# A nanobody for a mixed surface on ribosomal protein L7Ae

A surface that mixes charged and oily side chains poses a chemical problem: a binder has to cover the oily ones without leaving the polar groups around them cut off from partners. This site on the clostridial ribosomal protein L7Ae/L30e/S12e/Gadd45 offered such a mixture, spread over helices, a short strand and the C-terminal tail.

Target sequence: MNDRALGLLGIARRASALSLGHDAALSSVKEGRASVCILASDSSERLKDEFISLCEKTGGKTPAITLGCTMNDLGRCLGAKMTAVLTVNDGGFARKITELIREESNI

Starting nanobody sequence: QLQLVESGGGLVQAGGSMRLSCAASGTTPLLVAGWHRQAPGKQRELVAKIFFDTEDYDDSVKGRFTISRDNTKNTVYLQMNSLKVEDTAVYYCAAAPVRSPTEQYWGQGTQVTVSS

A model of the two together, with the target as the first chain:
């Protein structure tokens, strides 16, 4: 798991650039405020299906990424309860977070 | 279970062009996809990858090869132009799905042979 990406998520939360949890993340994607949607590794298959499909319908405007960290780890990093899904609502934070994830890709 | 099927390889003259295709099974969205190659007696090396819409290339192919994706067909392409004998290799498609990004999937490979 990329600790640098998690750290940047923490900074983004303090900057009020995140929507945490199902209802907030859903609203952010549907209203075009989300730049990237992030799912915890152990989020339910139904939740993953819902947000992956939702994000795919944006035509690439809001990509979805499943992290290698659990809901508990993600919540702890953000100073929140367990978090299954969140969105990053700022393009600058989203671009840097996805860049860090891309650099850790094994492909 | 993600399955990757490469096509498009074969024999081509130096200076020619060839397009490889990698069809991913079903409608499983891909986080990242890439092309690797292995020439006889050499280690497998990354040629190009695409992460969402960000493309990365090995220096040896920059300006000659282009990776792209068509999400409606769940297919990744490698357009190879100005081919050189040194490009002769087995080309492998690799990908990781959005749902399970730590899981790597590989195709069986397709031979590209560049003759002078």
């Amino acid at each position: 798991m990329n600790d640098r990406a998690l750290g940047l998520l923490g900074i983004a939360r303090r900057a009020s650039a995140l929507s945490l949890g199902h209802d907030a993340a859903l609203s952010s994607v549907k209203e075009g405020r989300a730049s990237v949607c992030i799912l915890a590794s152990d989020s339910s298959e139904r939740l993953k299906d819902e947000f992956i499909s939702l994000c795919e319908k944006t035509g690439g405007k809001t990509p979805a990424i499943t992290l290698g960290c659990t809901m508990n780890d993600l919540g702890r990093c953000l100073g929140a309860k367990m978090t299954a899904v969140l969105t990053v609502n700022d393009g600058g934070f989203a671009r840097k977070i996805t860049e860090l994830i891309r650099e850790e890709s094994n492909i | 279970q993600l399955q990757l099927v490469e096509s498009g390889g074969g024999l081509v003259q130096a200076g020619g062009s060839m397009r490889l295709s990698c069809a991913a099974s079903g409608t499983t969205p891909l986080l990242v996809a890439g092309w690797h190659r292995q020439a006889p007696g050499k280690q497998r090396e990354l040629v190009a990858k695409i992460f969402f819409d960000t493309e990365d290339y090995d220096d040896s192919v920059k300006g000659r090869f282009t990776i792209s994706r068509d999400n409606t067909k769940n297919t990744v392409y490698l357009q190879m132009n100005s081919l050189k004998v040194e490009d002769t290799a087995v080309y492998y498609c690799a990908a990781a799905p959005v749902r399970s990004p730590t899981e790597q999937y590989w195709g069986q490979g397709t031979q590209v042979t560049v003759s002078s």

Every structure and outcome here came from computation, and no affinity was measured. Each step made one edit to the parent, meaning the best design so far. Residues are numbered sequentially along each chain, without an antibody numbering scheme.

## CDR3, from the acidic helix to the tail

The first step, P97T, replaced a CDR3 proline that had no steady contact with the target. Computed binding went up sharply, and the variant became the parent. Thr97 made no steady contact either, but its neighbours Val98 and Arg99 gained backbone hydrogen bonds to the target's Thr66. Proline restricts backbone geometry, so removing it may have let the loop settle against the strand.

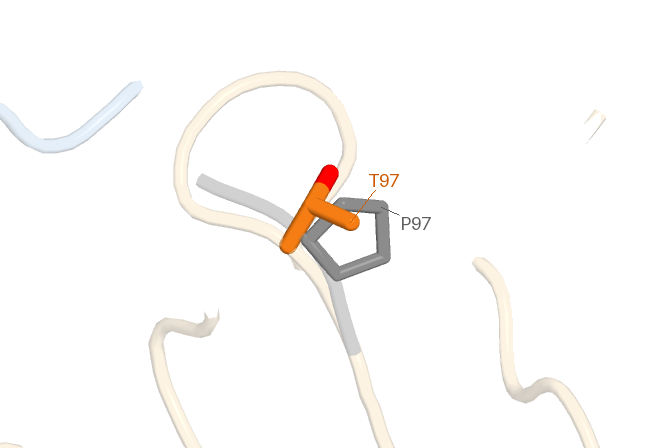
P97T, with the old side chain gray and the new one orange; target residues, blue in close-ups, are too distant to appear here. Dashes in these pictures mark polar contacts in a single prediction; a bond that most other predictions lack is treated as absent in the text.

R99F put an aromatic ring in place of the binder's Arg99. That arginine formed salt bridges with the target's Glu45 and Asp49, lay against Lys48 and Ile52, and made a backbone hydrogen bond to Thr66. The variant was predicted to bind far more weakly. It could not be placed reliably on the target, so the loss of charge pairing was only a plausible cause.

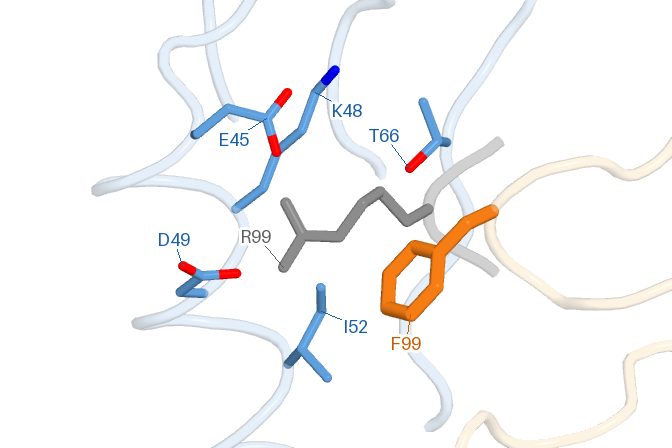
R99F with target residues Glu45, Lys48, Asp49, Ile52 and Thr66.

R99I exchanged the same salt-bridging arginine for a branched hydrocarbon. Computed binding fell steeply, and no trustworthy pose emerged. Isoleucine could in principle suit the target's Ile52, but it had nothing to offer the two carboxylates.

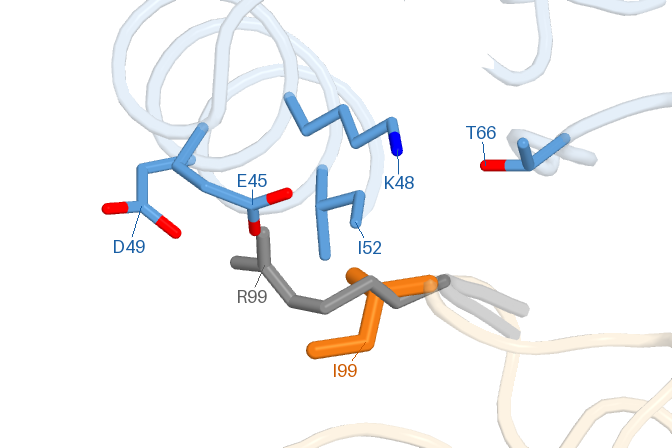
R99I laid onto the parent's pose, beside the target's Glu45, Asp49 and Ile52.

Further along CDR3, Q104L replaced a glutamine that rested on the target's Asn106 and Ile107 and hydrogen-bonded to the Asn106 backbone. The prediction was for weaker binding. Leucine kept only the Ile107 contact, while the binder's Lys49 and Phe51 gained contacts with the target's Ile107 and Ser105, respectively. These apparently did not make up for letting go of Asn106.

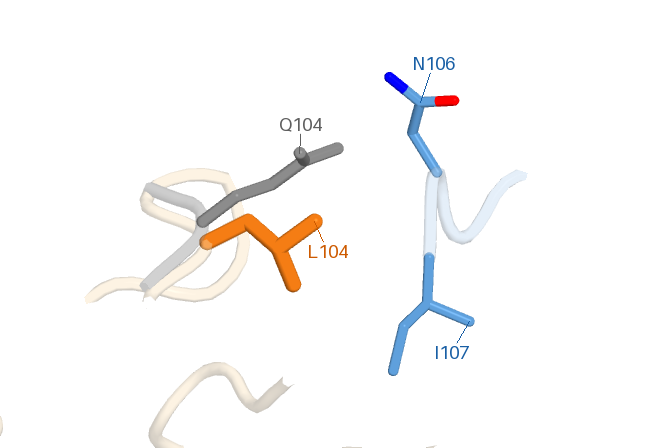
Q104L with the target's Asn106 and Ile107.

R99V put a small, branched side chain where the binder's arginine had reached the target's Glu45 and Asp49. Computed binding dropped far below the parent's. There was no dependable model of the complex, though valine presumably lacked both the reach and the charge for those acids.

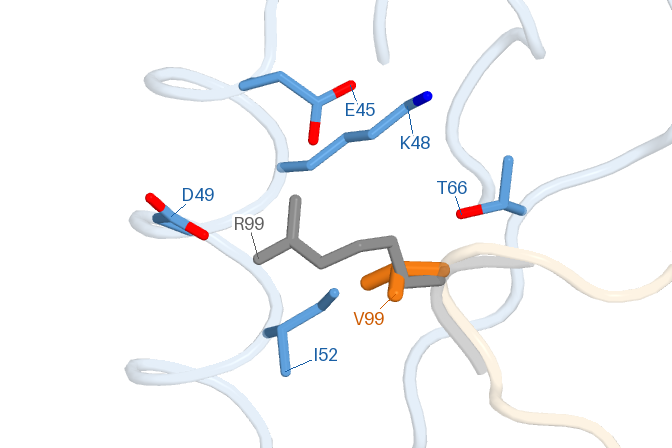
R99V overlaid on the parent's pose, near the target's Glu45, Asp49 and Ile52.

## CDR1, CDR2 and the helical faces

In CDR2, D56S replaced an aspartate that formed a salt bridge with the target's Arg102. Computed binding went down. Ser56 only grazed the arginine, suggesting that a short, neutral hydroxyl was a poor substitute for the negative charge.

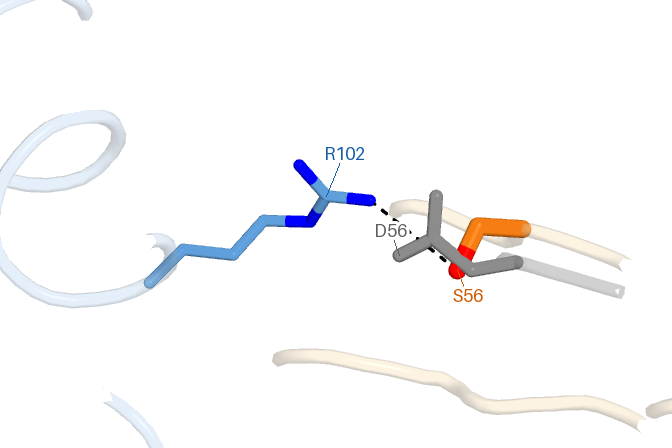
D56S with the target's Arg102.

P29K changed a CDR1 proline that sat against the target's Ile52 and Glu56. This design was predicted to bind much more weakly. Lys29 did form a salt bridge with Glu56, and the binder's Lys49 and Phe51 picked up contacts. However, binder positions 29 and 99 both lost touch with Ile52, and the Thr66 hydrogen bonds gained in the first step disappeared. The new charge pair seems to have come at the cost of CDR3's fit.

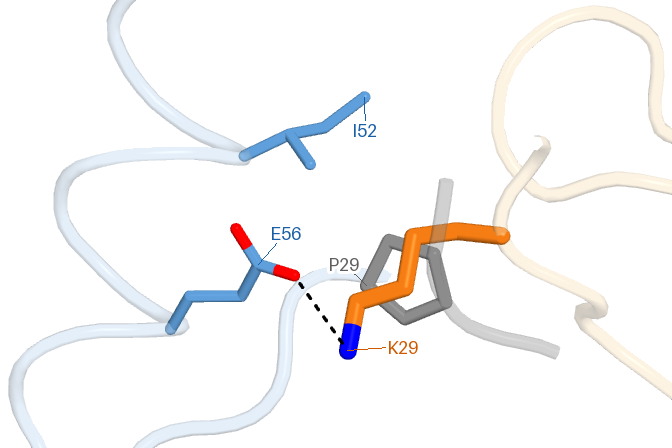
P29K with the target's Ile52 and Glu56.

R99Q offered the target's Glu45 and Asp49 a neutral amide in place of their arginine partner. Computed binding went down by a wide margin, and the pose was uncertain. Glutamine is fairly long and can donate hydrogen bonds, so polarity alone appeared insufficient here.

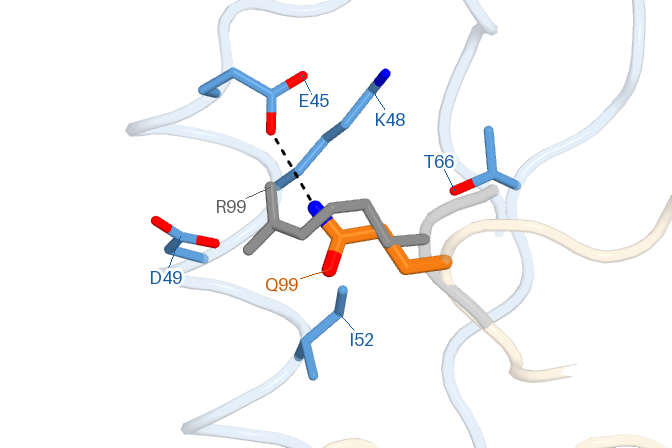
R99Q among the target's Glu45, Lys48, Asp49 and Ile52.

F51H altered a CDR2 phenylalanine that lay against the target's Ile101 and Arg102. A large fall in computed binding followed. No reliable pose was available to explain it, but histidine's smaller, more polar ring may have been a poor cover for that stretch of helix.

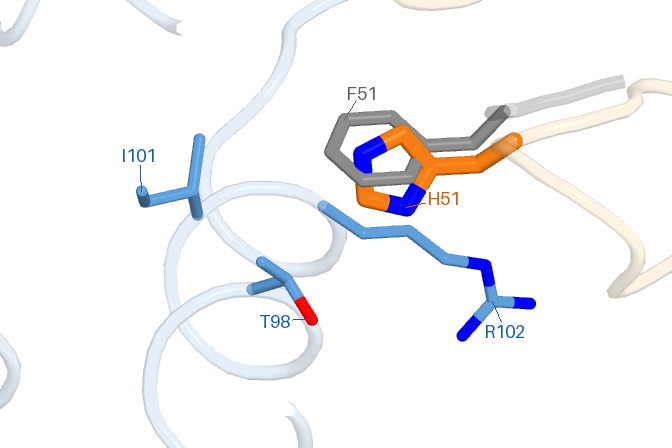
F51H with the target's Thr98, Ile101 and Arg102.

Next door, F52N removed the binder's ring that contacted the target's Pro63. The variant was predicted to bind far more weakly. Asn52 merely brushed the target's Thr98, and a small amide probably could not replace the broad nonpolar face that had met the proline.

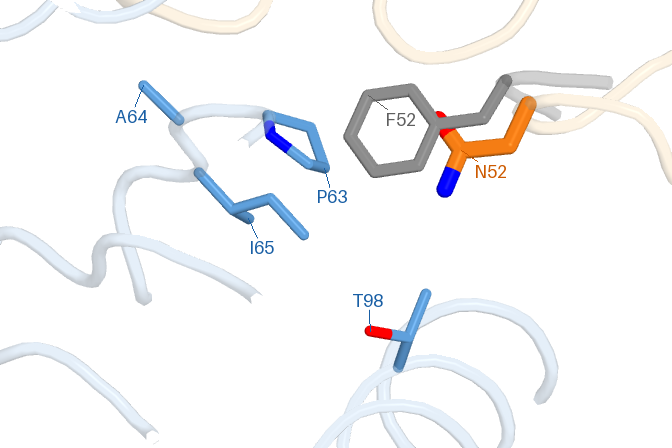
F52N with the target's Pro63, Ala64, Ile65 and Thr98.

## The C-terminal helix and tail

Q104K swapped the binder's glutamine beside the target's Asn106 and Ile107 for a lysine. Computed binding declined. Lys104 retained both contacts and the hydrogen bond to the Asn106 backbone, and the binder's Lys49 added one to the target's Ser105. The contacts did not explain the loss.

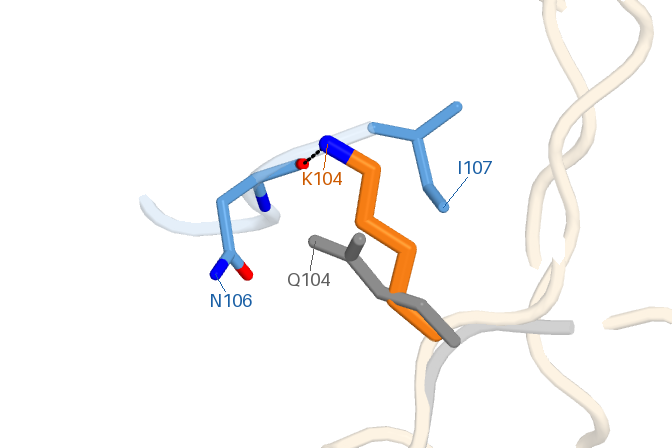
Q104K with the target's Asn106 and Ile107.

F51Y added a hydroxyl to the CDR2 ring that covered the target's Ile101 and Arg102. Predicted binding was much weaker. Tyr51 touched the target's Thr98 and Arg102 and hydrogen-bonded to their backbones, but no longer met Ile101. Together with the histidine result, this suggested that nonpolar packing mattered more here than extra hydrogen bonds.

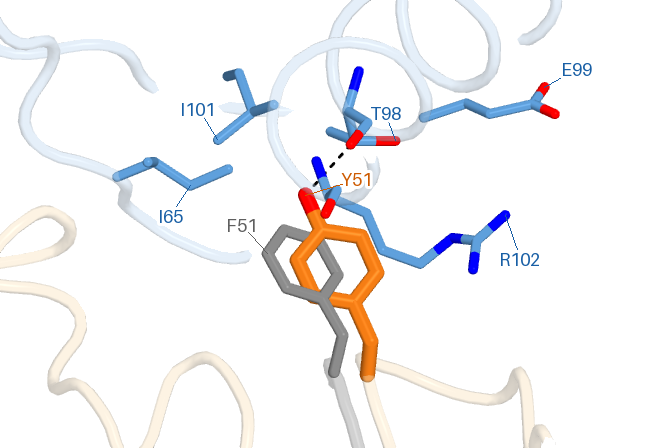
F51Y with the target's Ile65, Thr98, Glu99, Ile101 and Arg102.

## CDR3 along the strand

V98L lengthened a binder valine that nestled against the target's Ile52 and Ala64 while its backbone bonded to Thr66. Computed binding fell sharply. Leu98 still reached Ile52 and kept some hydrogen bonding to Thr66, but lost Ala64 and the backbone-to-backbone pairing. The binder's Pro29 and Arg99 also came off Ile52, and Arg99 lost its bond to Thr66. Despite new contacts toward the tail, the larger side chain probably pushed the loop out of position.

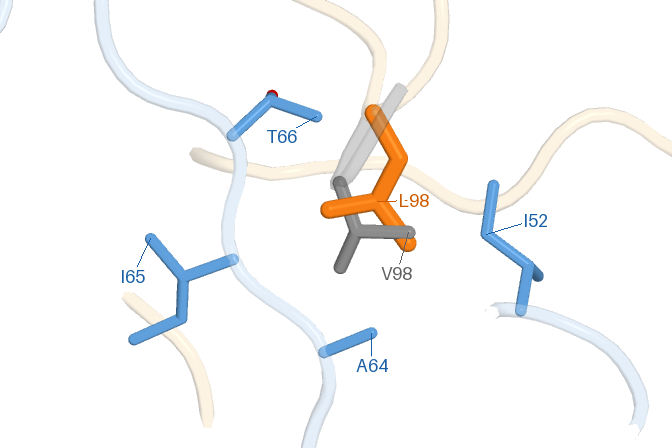
V98L with the target's Ile52, Ala64, Ile65 and Thr66.

P101I replaced the binder's Pro101, which leaned on the target's Thr66. The variant was predicted to bind more tightly and became the parent, with Thr97 retained. The binder's new Ile101 paired its backbone with that of Thr66 and touched the target's Leu67, although Pro29 in CDR1 lost contact with the target's Ile52. Unlike proline, isoleucine has a backbone NH to donate, so the edit may have extended the strand pairing while adding hydrophobic contact.

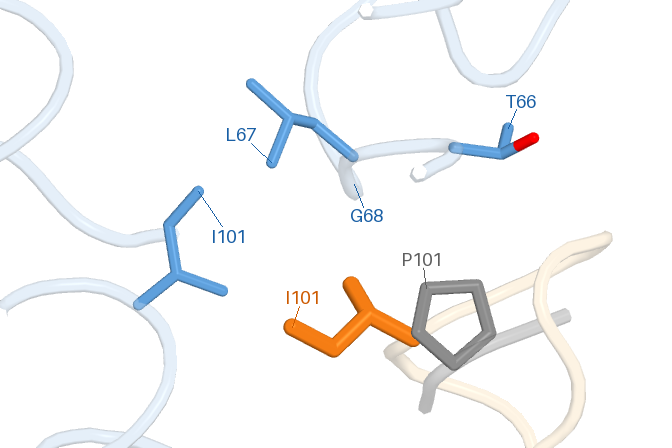
The binder edit P101I with the target's Thr66, Leu67 and Gly68.

S100L enlarged a binder serine that only skimmed the target's Thr66. Computed binding was essentially unchanged, and the parent stayed. Leu100 reached the target's Ser41 while the binder's Phe51 lost contact with the target's Thr98, perhaps an even trade.

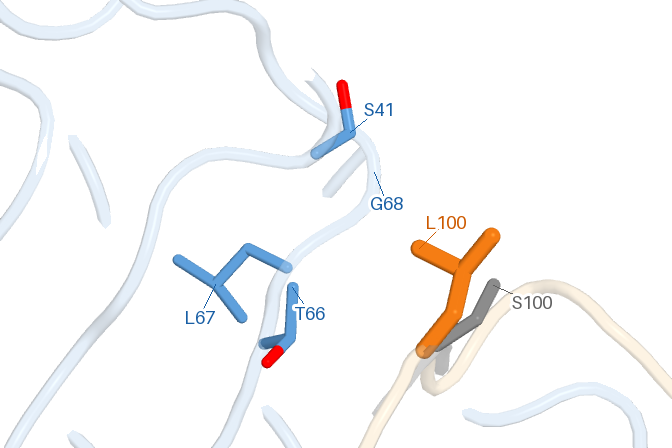
S100L with the target's Ser41, Thr66, Leu67 and Gly68.

R99E reversed the charge of the binder's Arg99, which in this parent bridged the target's Glu45 and Asp49 and also bonded to the Glu45 backbone. Computed binding plunged. Glu99 preserved the Ile52 contact and the Thr66 backbone bond, but placed a negative charge beside both acids. Attraction had likely turned into repulsion.

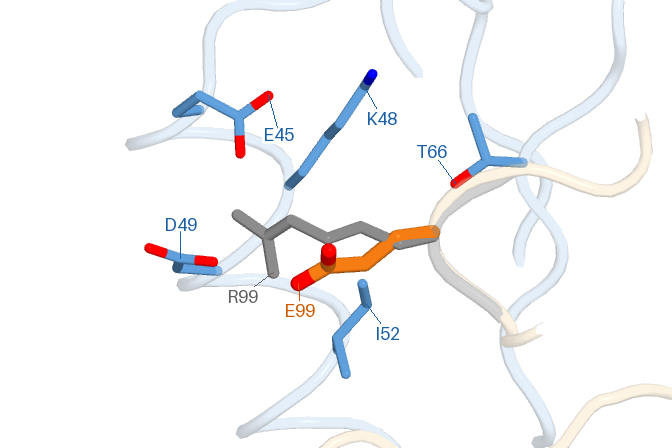
R99E with the target's Glu45, Lys48, Asp49, Ile52 and Thr66.

S100R introduced an arginine at the binder serine that lightly touched the target's Thr66. The design was predicted to bind more weakly. Arg100 formed a salt bridge with the target's Glu45 but also approached the positive Lys48. Meanwhile, the binder's Val98 lost the target's Ala64, and the binder's Ile101 lost its backbone pairing with Thr66. Repulsion and a looser fit on the strand may have outweighed the new bridge.

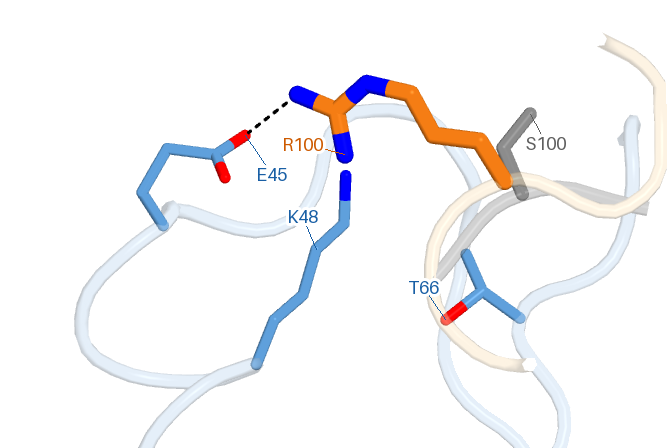
S100R with the target's Glu45, Lys48 and Thr66.

## Nonpolar patches facing CDR2 and CDR1

F52Y added a hydroxyl to the binder's Phe52, which by now contacted the target's Pro63, Ile65 and Thr98. Computed binding held about level, so the edit was not carried forward. Tyr52 kept only Pro63. Given the asparagine result, an aromatic ring against that proline may have been the main requirement.

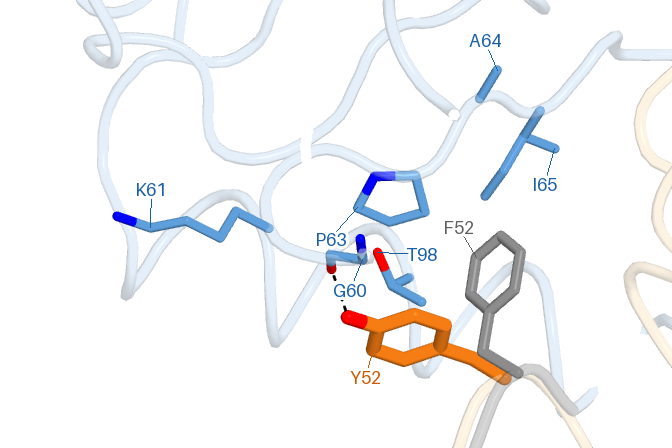
F52Y with target residues including Pro63, Ile65 and Thr98.

A33V enlarged a CDR1 alanine in glancing contact with the target's Ile107. The prediction hardly moved, and the parent was kept. Val33 remained just as peripheral, which probably explained the indifference.

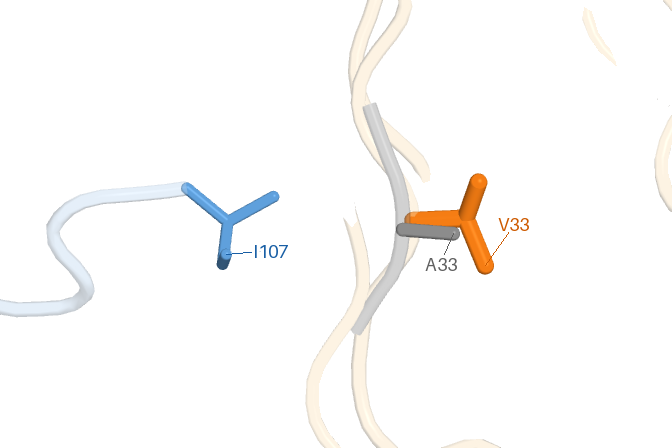
A33V with the target's Ile107.

## The whole interface

The best design combined P97T and P101I. It was predicted to bind far more tightly than the starting nanobody, with a confidently modelled interface.

Final sequence: QLQLVESGGGLVQAGGSMRLSCAASGTTPLLVAGWHRQAPGKQRELVAKIFFDTEDYDDSVKGRFTISRDNTKNTVYLQMNSLKVEDTAVYYCAAATVRSITEQYWGQGTQVTVSS

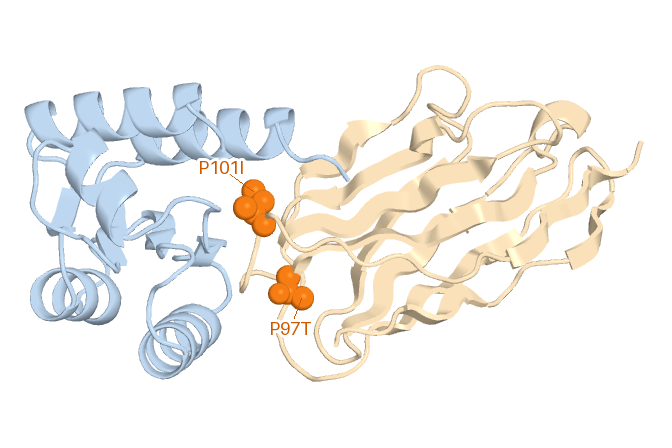
The final complex, with the target pale blue, the binder pale orange and the side chains changed by P97T and P101I as orange spheres.

The predictions favored a CDR3 backbone paired with the target's strand at Thr66. Threonine at binder position 97 and isoleucine at 101 supported that arrangement better than prolines did, and compact Val98 suited it far better than leucine. The binder's Arg99, facing the target's Glu45 and Asp49, far outperformed every hydrophobic, neutral polar or acidic replacement tried.

Elsewhere on the binder, the models preferred phenylalanine at 51 against the target's Ile101 and Arg102, an aromatic ring at 52 against Pro63, aspartate at 56 opposite Arg102, and glutamine at 104 beside the tail. Binder position 33 tolerated valine and position 100 tolerated leucine, without benefit. The changes to avoid, by these predictions, were more polar rings at 51, extra bulk at 98, and positive charges at 29 or 100, which each bought a salt bridge while giving up backbone bonds to the strand.